An arginine projected from a helix at the binding site of the target, a membrane-bound protein from Bastillevirus, and two aspartates of the starting nanobody paired with its positive charge. All structures and binding outcomes described here were predictions, with no laboratory measurement behind them.

Target sequence, possibly a single domain: MFTLYTFTYGALCKHDFDDAKSALTFMVAGVDAGDFTPASLWERTPEGSRVVFNRKELRDIYIKS

Starting nanobody: EVQLVESGGGLVQTGDSLRLSCAASGSIFDIDSMAWFRQAPGKQRELVARVFDDGDTRYADFAKVRFTISRDTAKQTVYLQMSSLRPEDTAVYYCAVEWGDDNYWGQGTQVTVSS

A model of the two together, with the target as the first chain:
Amino acid sequence: MFTLYTFTYGALCKHDFDDAKSALTFMVAGVDAGDFTPASLWERTPEGSRVVFNRKELRDIYIKS
Amino acid sequence: EVQLVESGGGLVQTGDSLRLSCAASGSIFDIDSMAWFRQAPGKQRELVARVFDDGDTRYADFAKVRFTISRDTAKQTVYLQMSSLRPEDTAVYYCAVEWGDDNYWGQGTQVTVSS
């Protein structure tokens, strides 16, 4: 499971996804619509949670997309 | 508090050029990105172009050839040079600024392109 954290009017929000590609597609569309600013992408596994992409990495993905 | 002052919109003919300007003022420092969005009646707001603090840019597909975004960091001002304007470019154009975790928006400036 993947969780995208975003900022909307300064408030931290989270969005859950089955896979990373779905999370990144949602991130690009939302930033292009002016809906939010991306914060980070996390993966949740039986072993725990880890950061997949930080803010700078999400920005780079957004720019290239 | 960030204030955004937009200018440069108006009524033009197909094929004309326009330059939009947006100045960010107030207690401004370390703006992460500046952008132009547009919204036509009955449509969703859409990105036109964005420029980041390091100069990287992103353009919507419709804007890649005809529009150029630029930023004067010393003035905290963003520009949109629009060329070869078409009736489908008619919209309210909004300036947006990403500062920290917040986004700030201008009031919008109308661009109308007649046949």

Numbering ran sequentially along each chain, without an antibody scheme. The arginine was target R59, which faced the binder's CDR2 loop together with its helix neighbours Y62 and I63. CDR3 lay against target F7, T37 and R55, while the binder's framework residues F37, R45, L47 and W105 covered target D32 to D35. Each mutant was built from, and compared with, the best design so far, called the template.

## Mutant 1: I28T/E98Q/N103T

Binder I28, in CDR1, had no stable contact. In CDR3, E98 and N103 hydrogen-bonded to target T37, and E98 also formed a salt bridge with target R55. Computed binding held roughly steady, so the template was kept. Q98 still rested against T37, while T103 only grazed it. The lost polar contacts seemed dispensable in this setting.

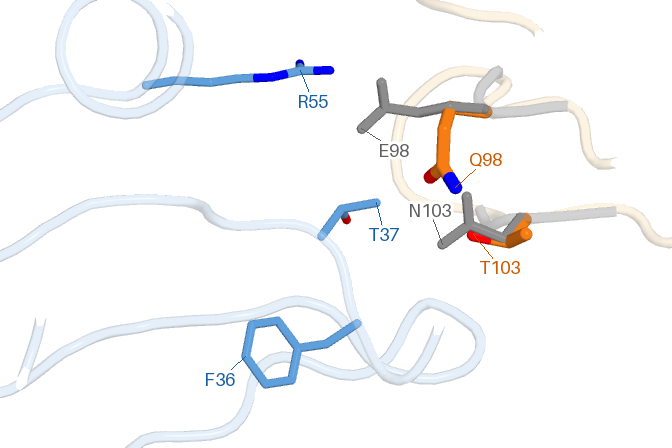
E98Q/N103T beside target F36, T37 and R55, with old side chains gray, new ones orange and target residues blue. Here and below, any dashes link polar atoms that lie close in one sampled model; the text follows the consensus of the predictions, so the two can differ.

## Mutant 2: R58T/D101Y

Binder R58, in CDR2, paired with target D32, lay against Y62, and hydrogen-bonded to Y62 and S65. Binder D101, in CDR3, touched target F7 and paired with R55. Computed binding went down. The mutant could not be placed reliably, but threonine was plausibly too short to replace arginine's network.

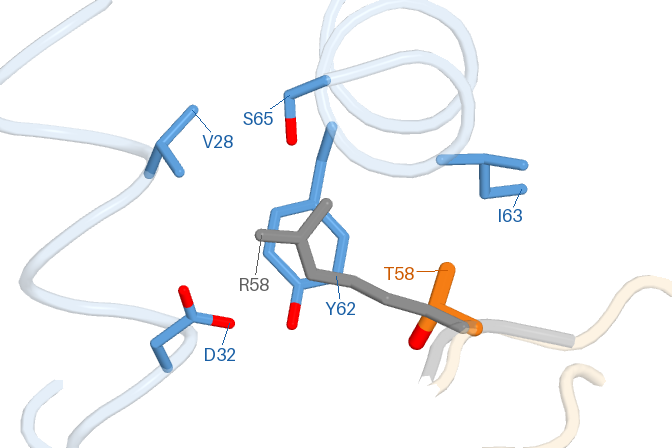
R58T with target V28, D32, Y62, I63 and S65.

## Mutant 3: R50Y/R58Y

Tyrosines replaced two CDR2 arginines: R50, which skimmed target V31 and Y62, and R58, which linked target D32, Y62 and S65. Computed binding went down sharply. No dependable pose emerged, and lost positive charge or crowding by the rings were both possible causes.

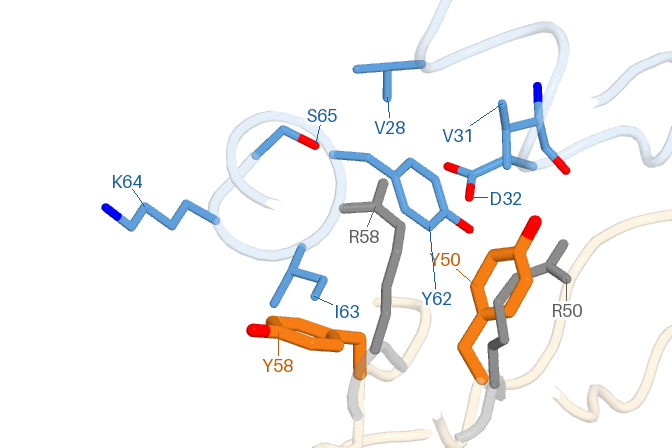
R50Y/R58Y laid onto the template's pose, near target V31, D32, Y62 and S65.

## Mutant 4: R50W/D101Y

Aromatic side chains replaced binder R50, at the edge of target V31 and Y62, and binder D101, a partner of target F7 and R55. There was little change in computed binding, and the template stayed. W50 packed against Y62 and hydrogen-bonded to it. Y101 kept the F7 contact, but the salt bridge to R55 disappeared, as did binder G100's backbone bond to that arginine. Gains and losses may have cancelled. Since D101Y was tolerated here, R58T became the likelier cause of the decline in mutant 2.

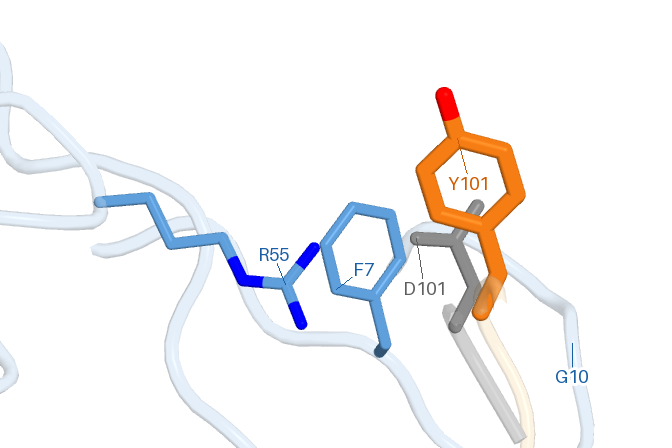
D101Y with target F7, G10 and R55.

## Mutant 5: R50K/R58P

Binder R50, loosely touching target V31 and Y62, became lysine, while R58, bonded to target D32, Y62 and S65, became proline. The pair sent computed binding far down and left the pose uncertain. Proline offers none of arginine's hydrogen-bond donors and restricts the backbone, either of which could have mattered.

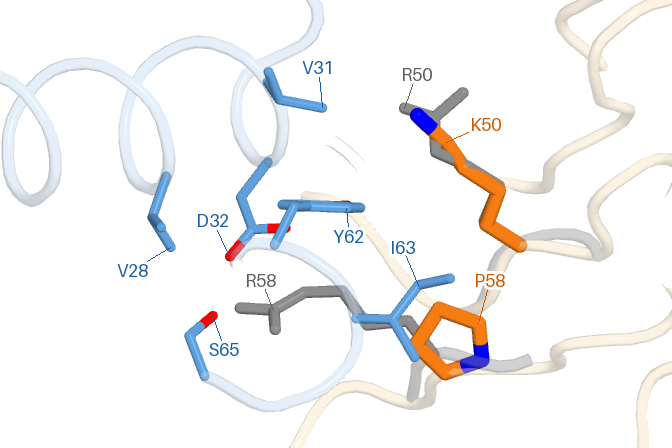
R50K/R58P overlaid on the template's pose, with target V31, D32, Y62 and S65.

## Mutant 6: R50K/N103I

Lysine again replaced binder R50 near target V31 and Y62, and isoleucine replaced N103, a hydrogen-bond partner of target T37. Computed binding went up, and this mutant became the template. K50 remained peripheral, whereas I103 packed against target F36 and T37. Binder D32 gained a salt bridge to target R55 and binder D102 reached target Y9, although G100 lost its bond to R55. Added nonpolar packing was a reasonable explanation, but neither substitution was tested alone.

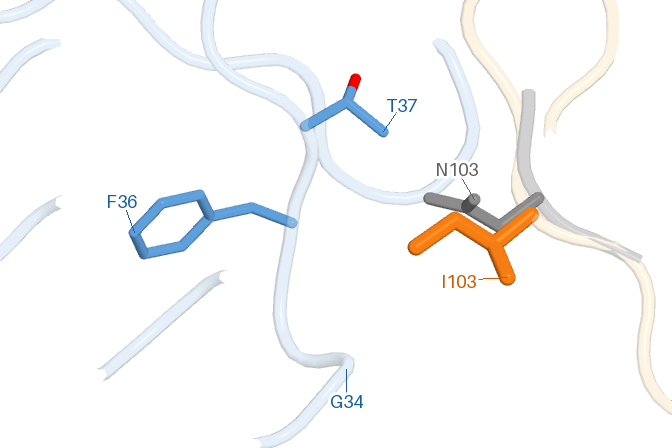
N103I beside target G34, F36 and T37.

## Mutant 7: D53T/D54Q

Both CDR2 aspartates that formed salt bridges with target R59 were exchanged for neutral polar residues. Computed binding went down steeply, with no trustworthy pose. The arginine probably needed a negative partner, a role that threonine and glutamine could not fill.

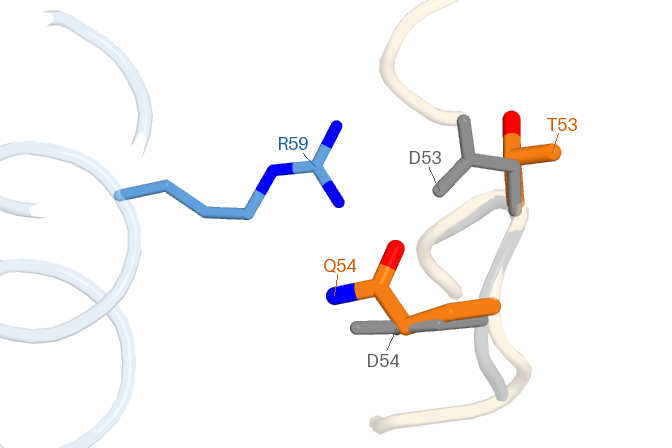
D53T/D54Q placed on the template's pose, next to target R59.

## Mutant 8: R58K/E98D/D102Y

Binder R58 engaged target D32, Y62 and S65, and E98 touched target T37 and paired with R55. Binder D102 lay against target Y9 and bonded to the G10 backbone. With these substitutions computed binding went up, and all three were carried forward.

K58 lacked the salt bridge but packed along target Y62 and I63 and bonded to S65. D98 hydrogen-bonded to target T37, and Y102 rested on Y9. Binder D32 gained a salt bridge to target R59, binder D101 traded its R55 pairing for a backbone bond to target G10, and I103 drew away from target F36. Aromatic contact with Y9 may have helped, though credit could not be divided.

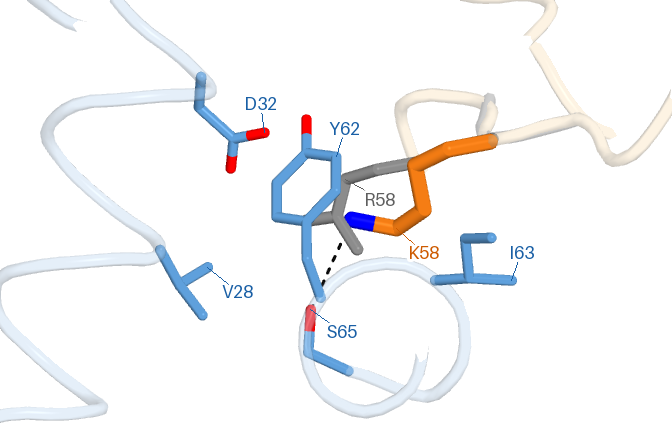
R58K among target V28, D32, Y62, I63 and S65.

## Mutant 9: D53T/I103V

Binder D53 paired with target R59, while I103 now only brushed target G34, F36 and T37. Computed binding went down by a wide margin. T53 made no lasting contact, V103 scarcely reached T37, and binder D98 lost its hold on T37. The result suggested that D54 could not cover for D53, although the loosened CDR3 may have contributed.

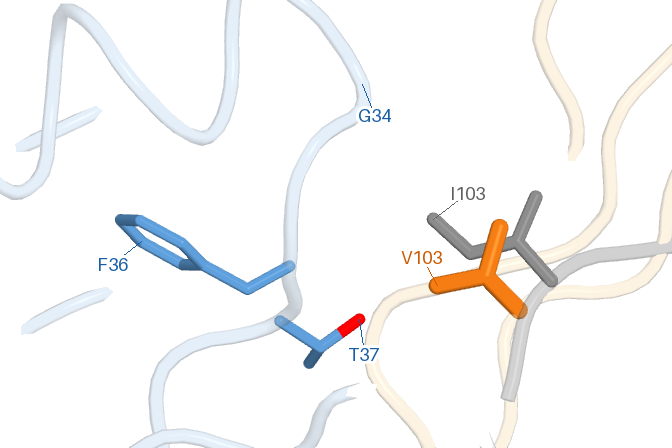
I103V with target G34, F36 and T37.

## Mutant 10: D30N/D98E/G100F

Binder D30, in CDR1, had no regular partner. D98 bonded to target T37, and in this template the G100 backbone bonded to target R55. Computed binding went up, making this mutant the new template.

F100 packed against target F7 and R55, and its backbone bonded to T37. N30 stayed out of contact, and the restored E98 hardly touched T37. Binder D101 and I103 gained packing on target G10 and T37 respectively, while binder D32 lost its bridge to R59. A phenyl ring can lie against both another ring and an arginine, so F100 was a plausible contributor, though it was not isolated.

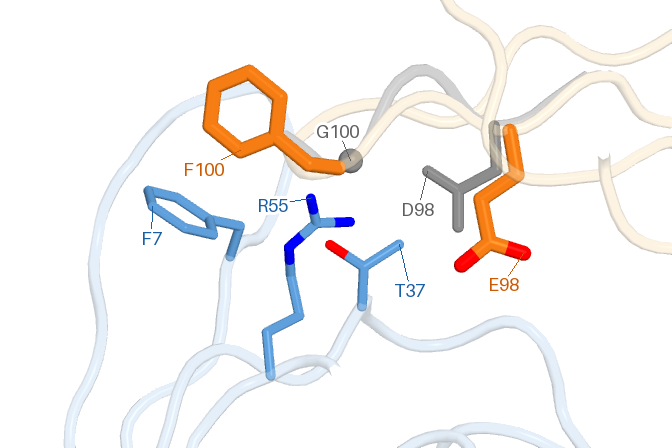
D98E/G100F with target F7, T37 and R55.

## Mutant 11: K58R/E98Q/F100G

Binder K58 contacted target Y62, I63 and S65, E98 grazed target T37, and F100 covered target F7 and R55. Computed binding went a long way down. R58 recovered its original network and Q98 remained marginal, but G100 barely reached R55. Among other shifts, binder D101 replaced binder D32 as that arginine's salt-bridge partner. Losing the ring was the simplest explanation, and the extra polar contacts at position 58 did not rescue the mutant.

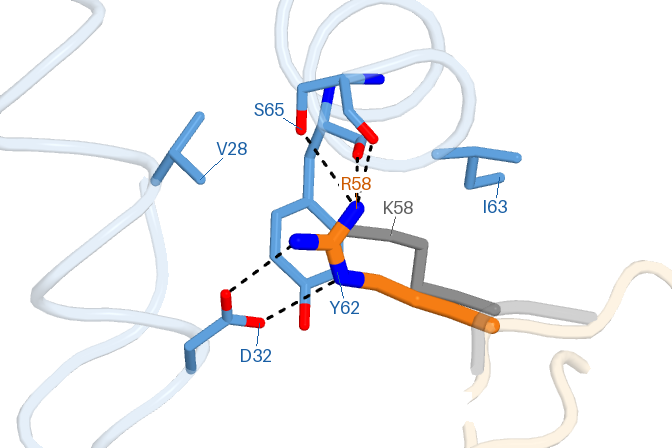
K58R with target V28, D32, Y62, I63 and S65.

## Mutant 12: K50E/F52Q/D56N

In CDR2, K50 skimmed target V31 and Y62, F52 sat on target R59, Y62 and I63, and D56 leaned on I63. Computed binding went down heavily, and the pose was unresolved. Glutamine probably covered the helix less well than phenylalanine, and the charge reversal at position 50 may have added to the cost.

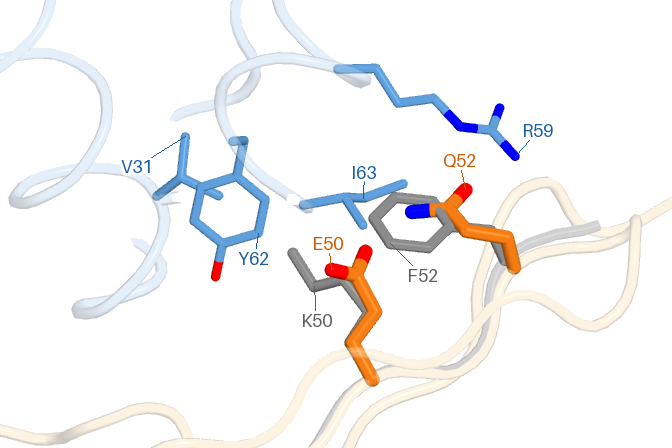
K50E/F52Q laid onto the template's pose, with target V31, R59, Y62 and I63.

## Mutant 13: D32W/D53F/F100Y

Binder D32 and D53 formed salt bridges with target R55 and R59 respectively, and F100 lay against target F7 and R55. These substitutions drove computed binding far down. W32 packed against both arginines, but F53 made only glancing contact with R59. Y100 bonded to R55 through its backbone and lacked the former ring packing. Extra aromatic bulk apparently did not repay the lost charge pairs and F7 contact.

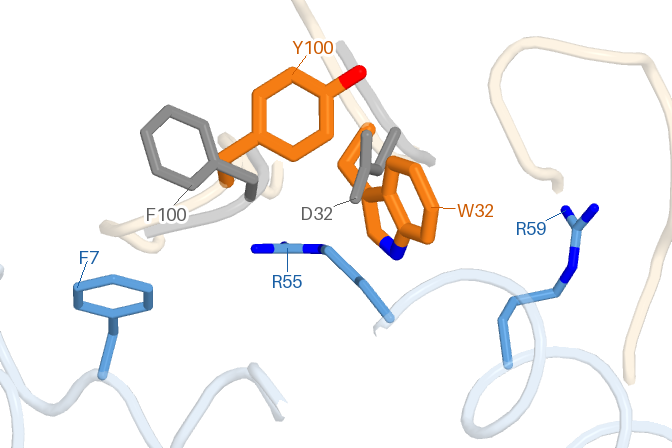
D32W/F100Y near target F7, R55 and R59.

## Mutant 14: K58F/D101P

Binder K58 lay along target Y62 and I63 and bonded to Y62 and S65. Binder D101 touched target F7 and shared a backbone hydrogen bond with G10. Computed binding went down greatly, and no reliable placement was found. Phenylalanine lacks lysine's donor group, and proline could have disturbed the backbone pairing, so either might have been responsible.

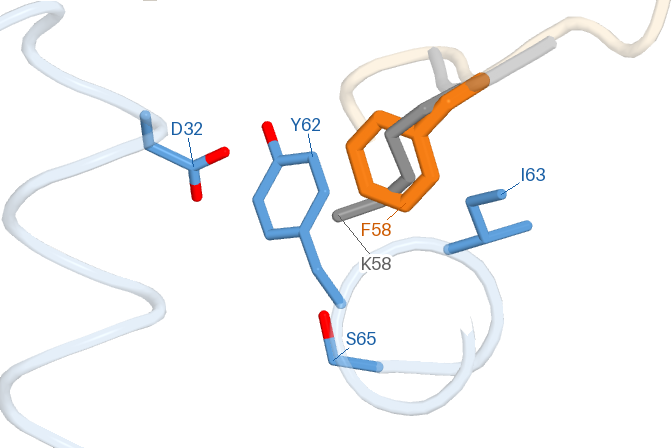
K58F superimposed on the template's pose, beside target D32, Y62, I63 and S65.

## Mutant 15: F52P/E98D/F100L

Binder F52 covered target R59, Y62 and I63, E98 lightly touched target T37, and F100 met target F7 and R55. Computed binding went down drastically. The pose was too uncertain to assign contacts. Since D98 had served in an earlier template, replacing the two rings was the more likely cause.

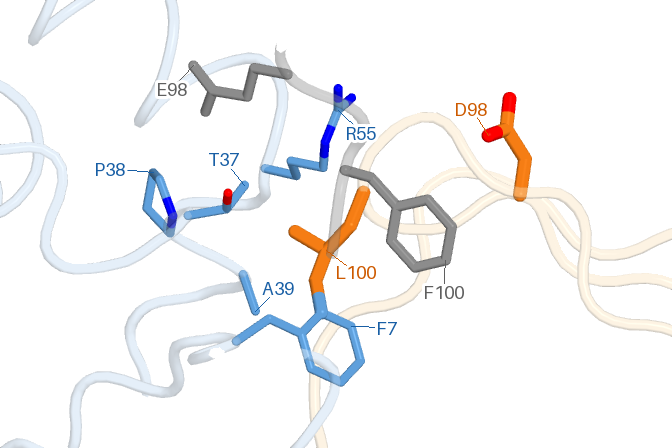
E98D/F100L with target F7, T37, P38, A39 and R55.

## Mutant 16: F52L/D53S/D101N

Binder F52 rested on target R59, Y62 and I63, D53 paired with R59, and D101 adjoined target F7 and G10. Computed binding went far down, again without a dependable pose. Removing both a ring and a charge around R59 probably weakened the CDR2 patch, though an effect of D101N could not be excluded.

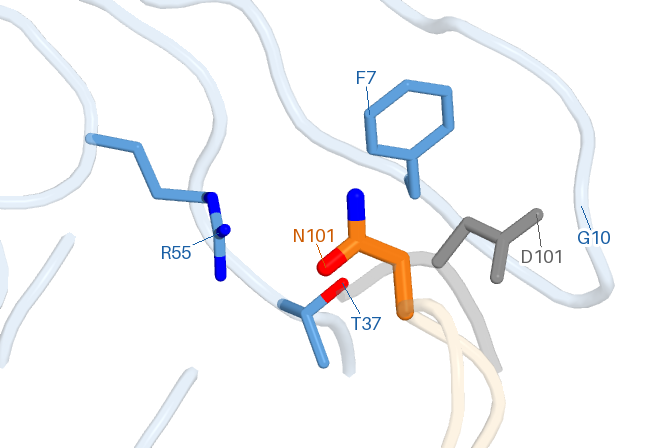
D101N laid onto the template's pose, with target F7, G10, T37 and R55.

## The design and its interface

Mutant 10 was the best design overall, with computed binding far above that of the starting nanobody. It carried D30N/R50K/R58K/G100F/D102Y/N103I, position 98 having returned to glutamate.

Final sequence: EVQLVESGGGLVQTGDSLRLSCAASGSIFNIDSMAWFRQAPGKQRELVAKVFDDGDTKYADFAKVRFTISRDTAKQTVYLQMSSLRPEDTAVYYCAVEWFDYIYWGQGTQVTVSS

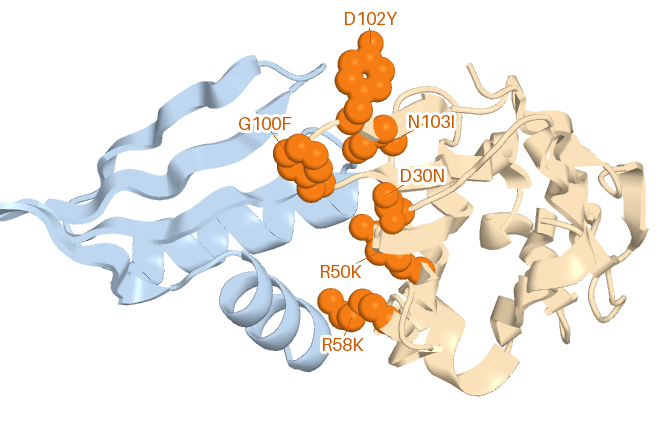
The whole final complex, with the target pale blue, the binder pale orange and side chains that differ from the start as orange spheres.

In CDR2, the predictions favored phenylalanine at position 52 over target R59, Y62 and I63, with aspartates at 53 and 54 to pair with R59. Position 58 suited a long, positive side chain reaching target Y62 and S65, lysine in the best design. In CDR1, binder D32 supplied an acidic partner for target R55.

In CDR3, they favored phenylalanine at 100 against target F7 and R55, a backbone at 101 able to bond with target G10, tyrosine at 102 on target Y9, and isoleucine at 103 against target G34 and T37. Binder positions 50 and 98 appeared more permissive. Framework F37, R45, L47 and W105 retained their contacts with target D32 to D35 but were never varied.

The predictions argued against neutralizing binder D53, replacing F52 or F100, or putting an uncharged residue at 58. Computed binding went down in every mutant that did so, although each also carried other substitutions. The favored binder met the target's two arginines with acidic side chains and covered the neighbouring nonpolar surfaces with rings.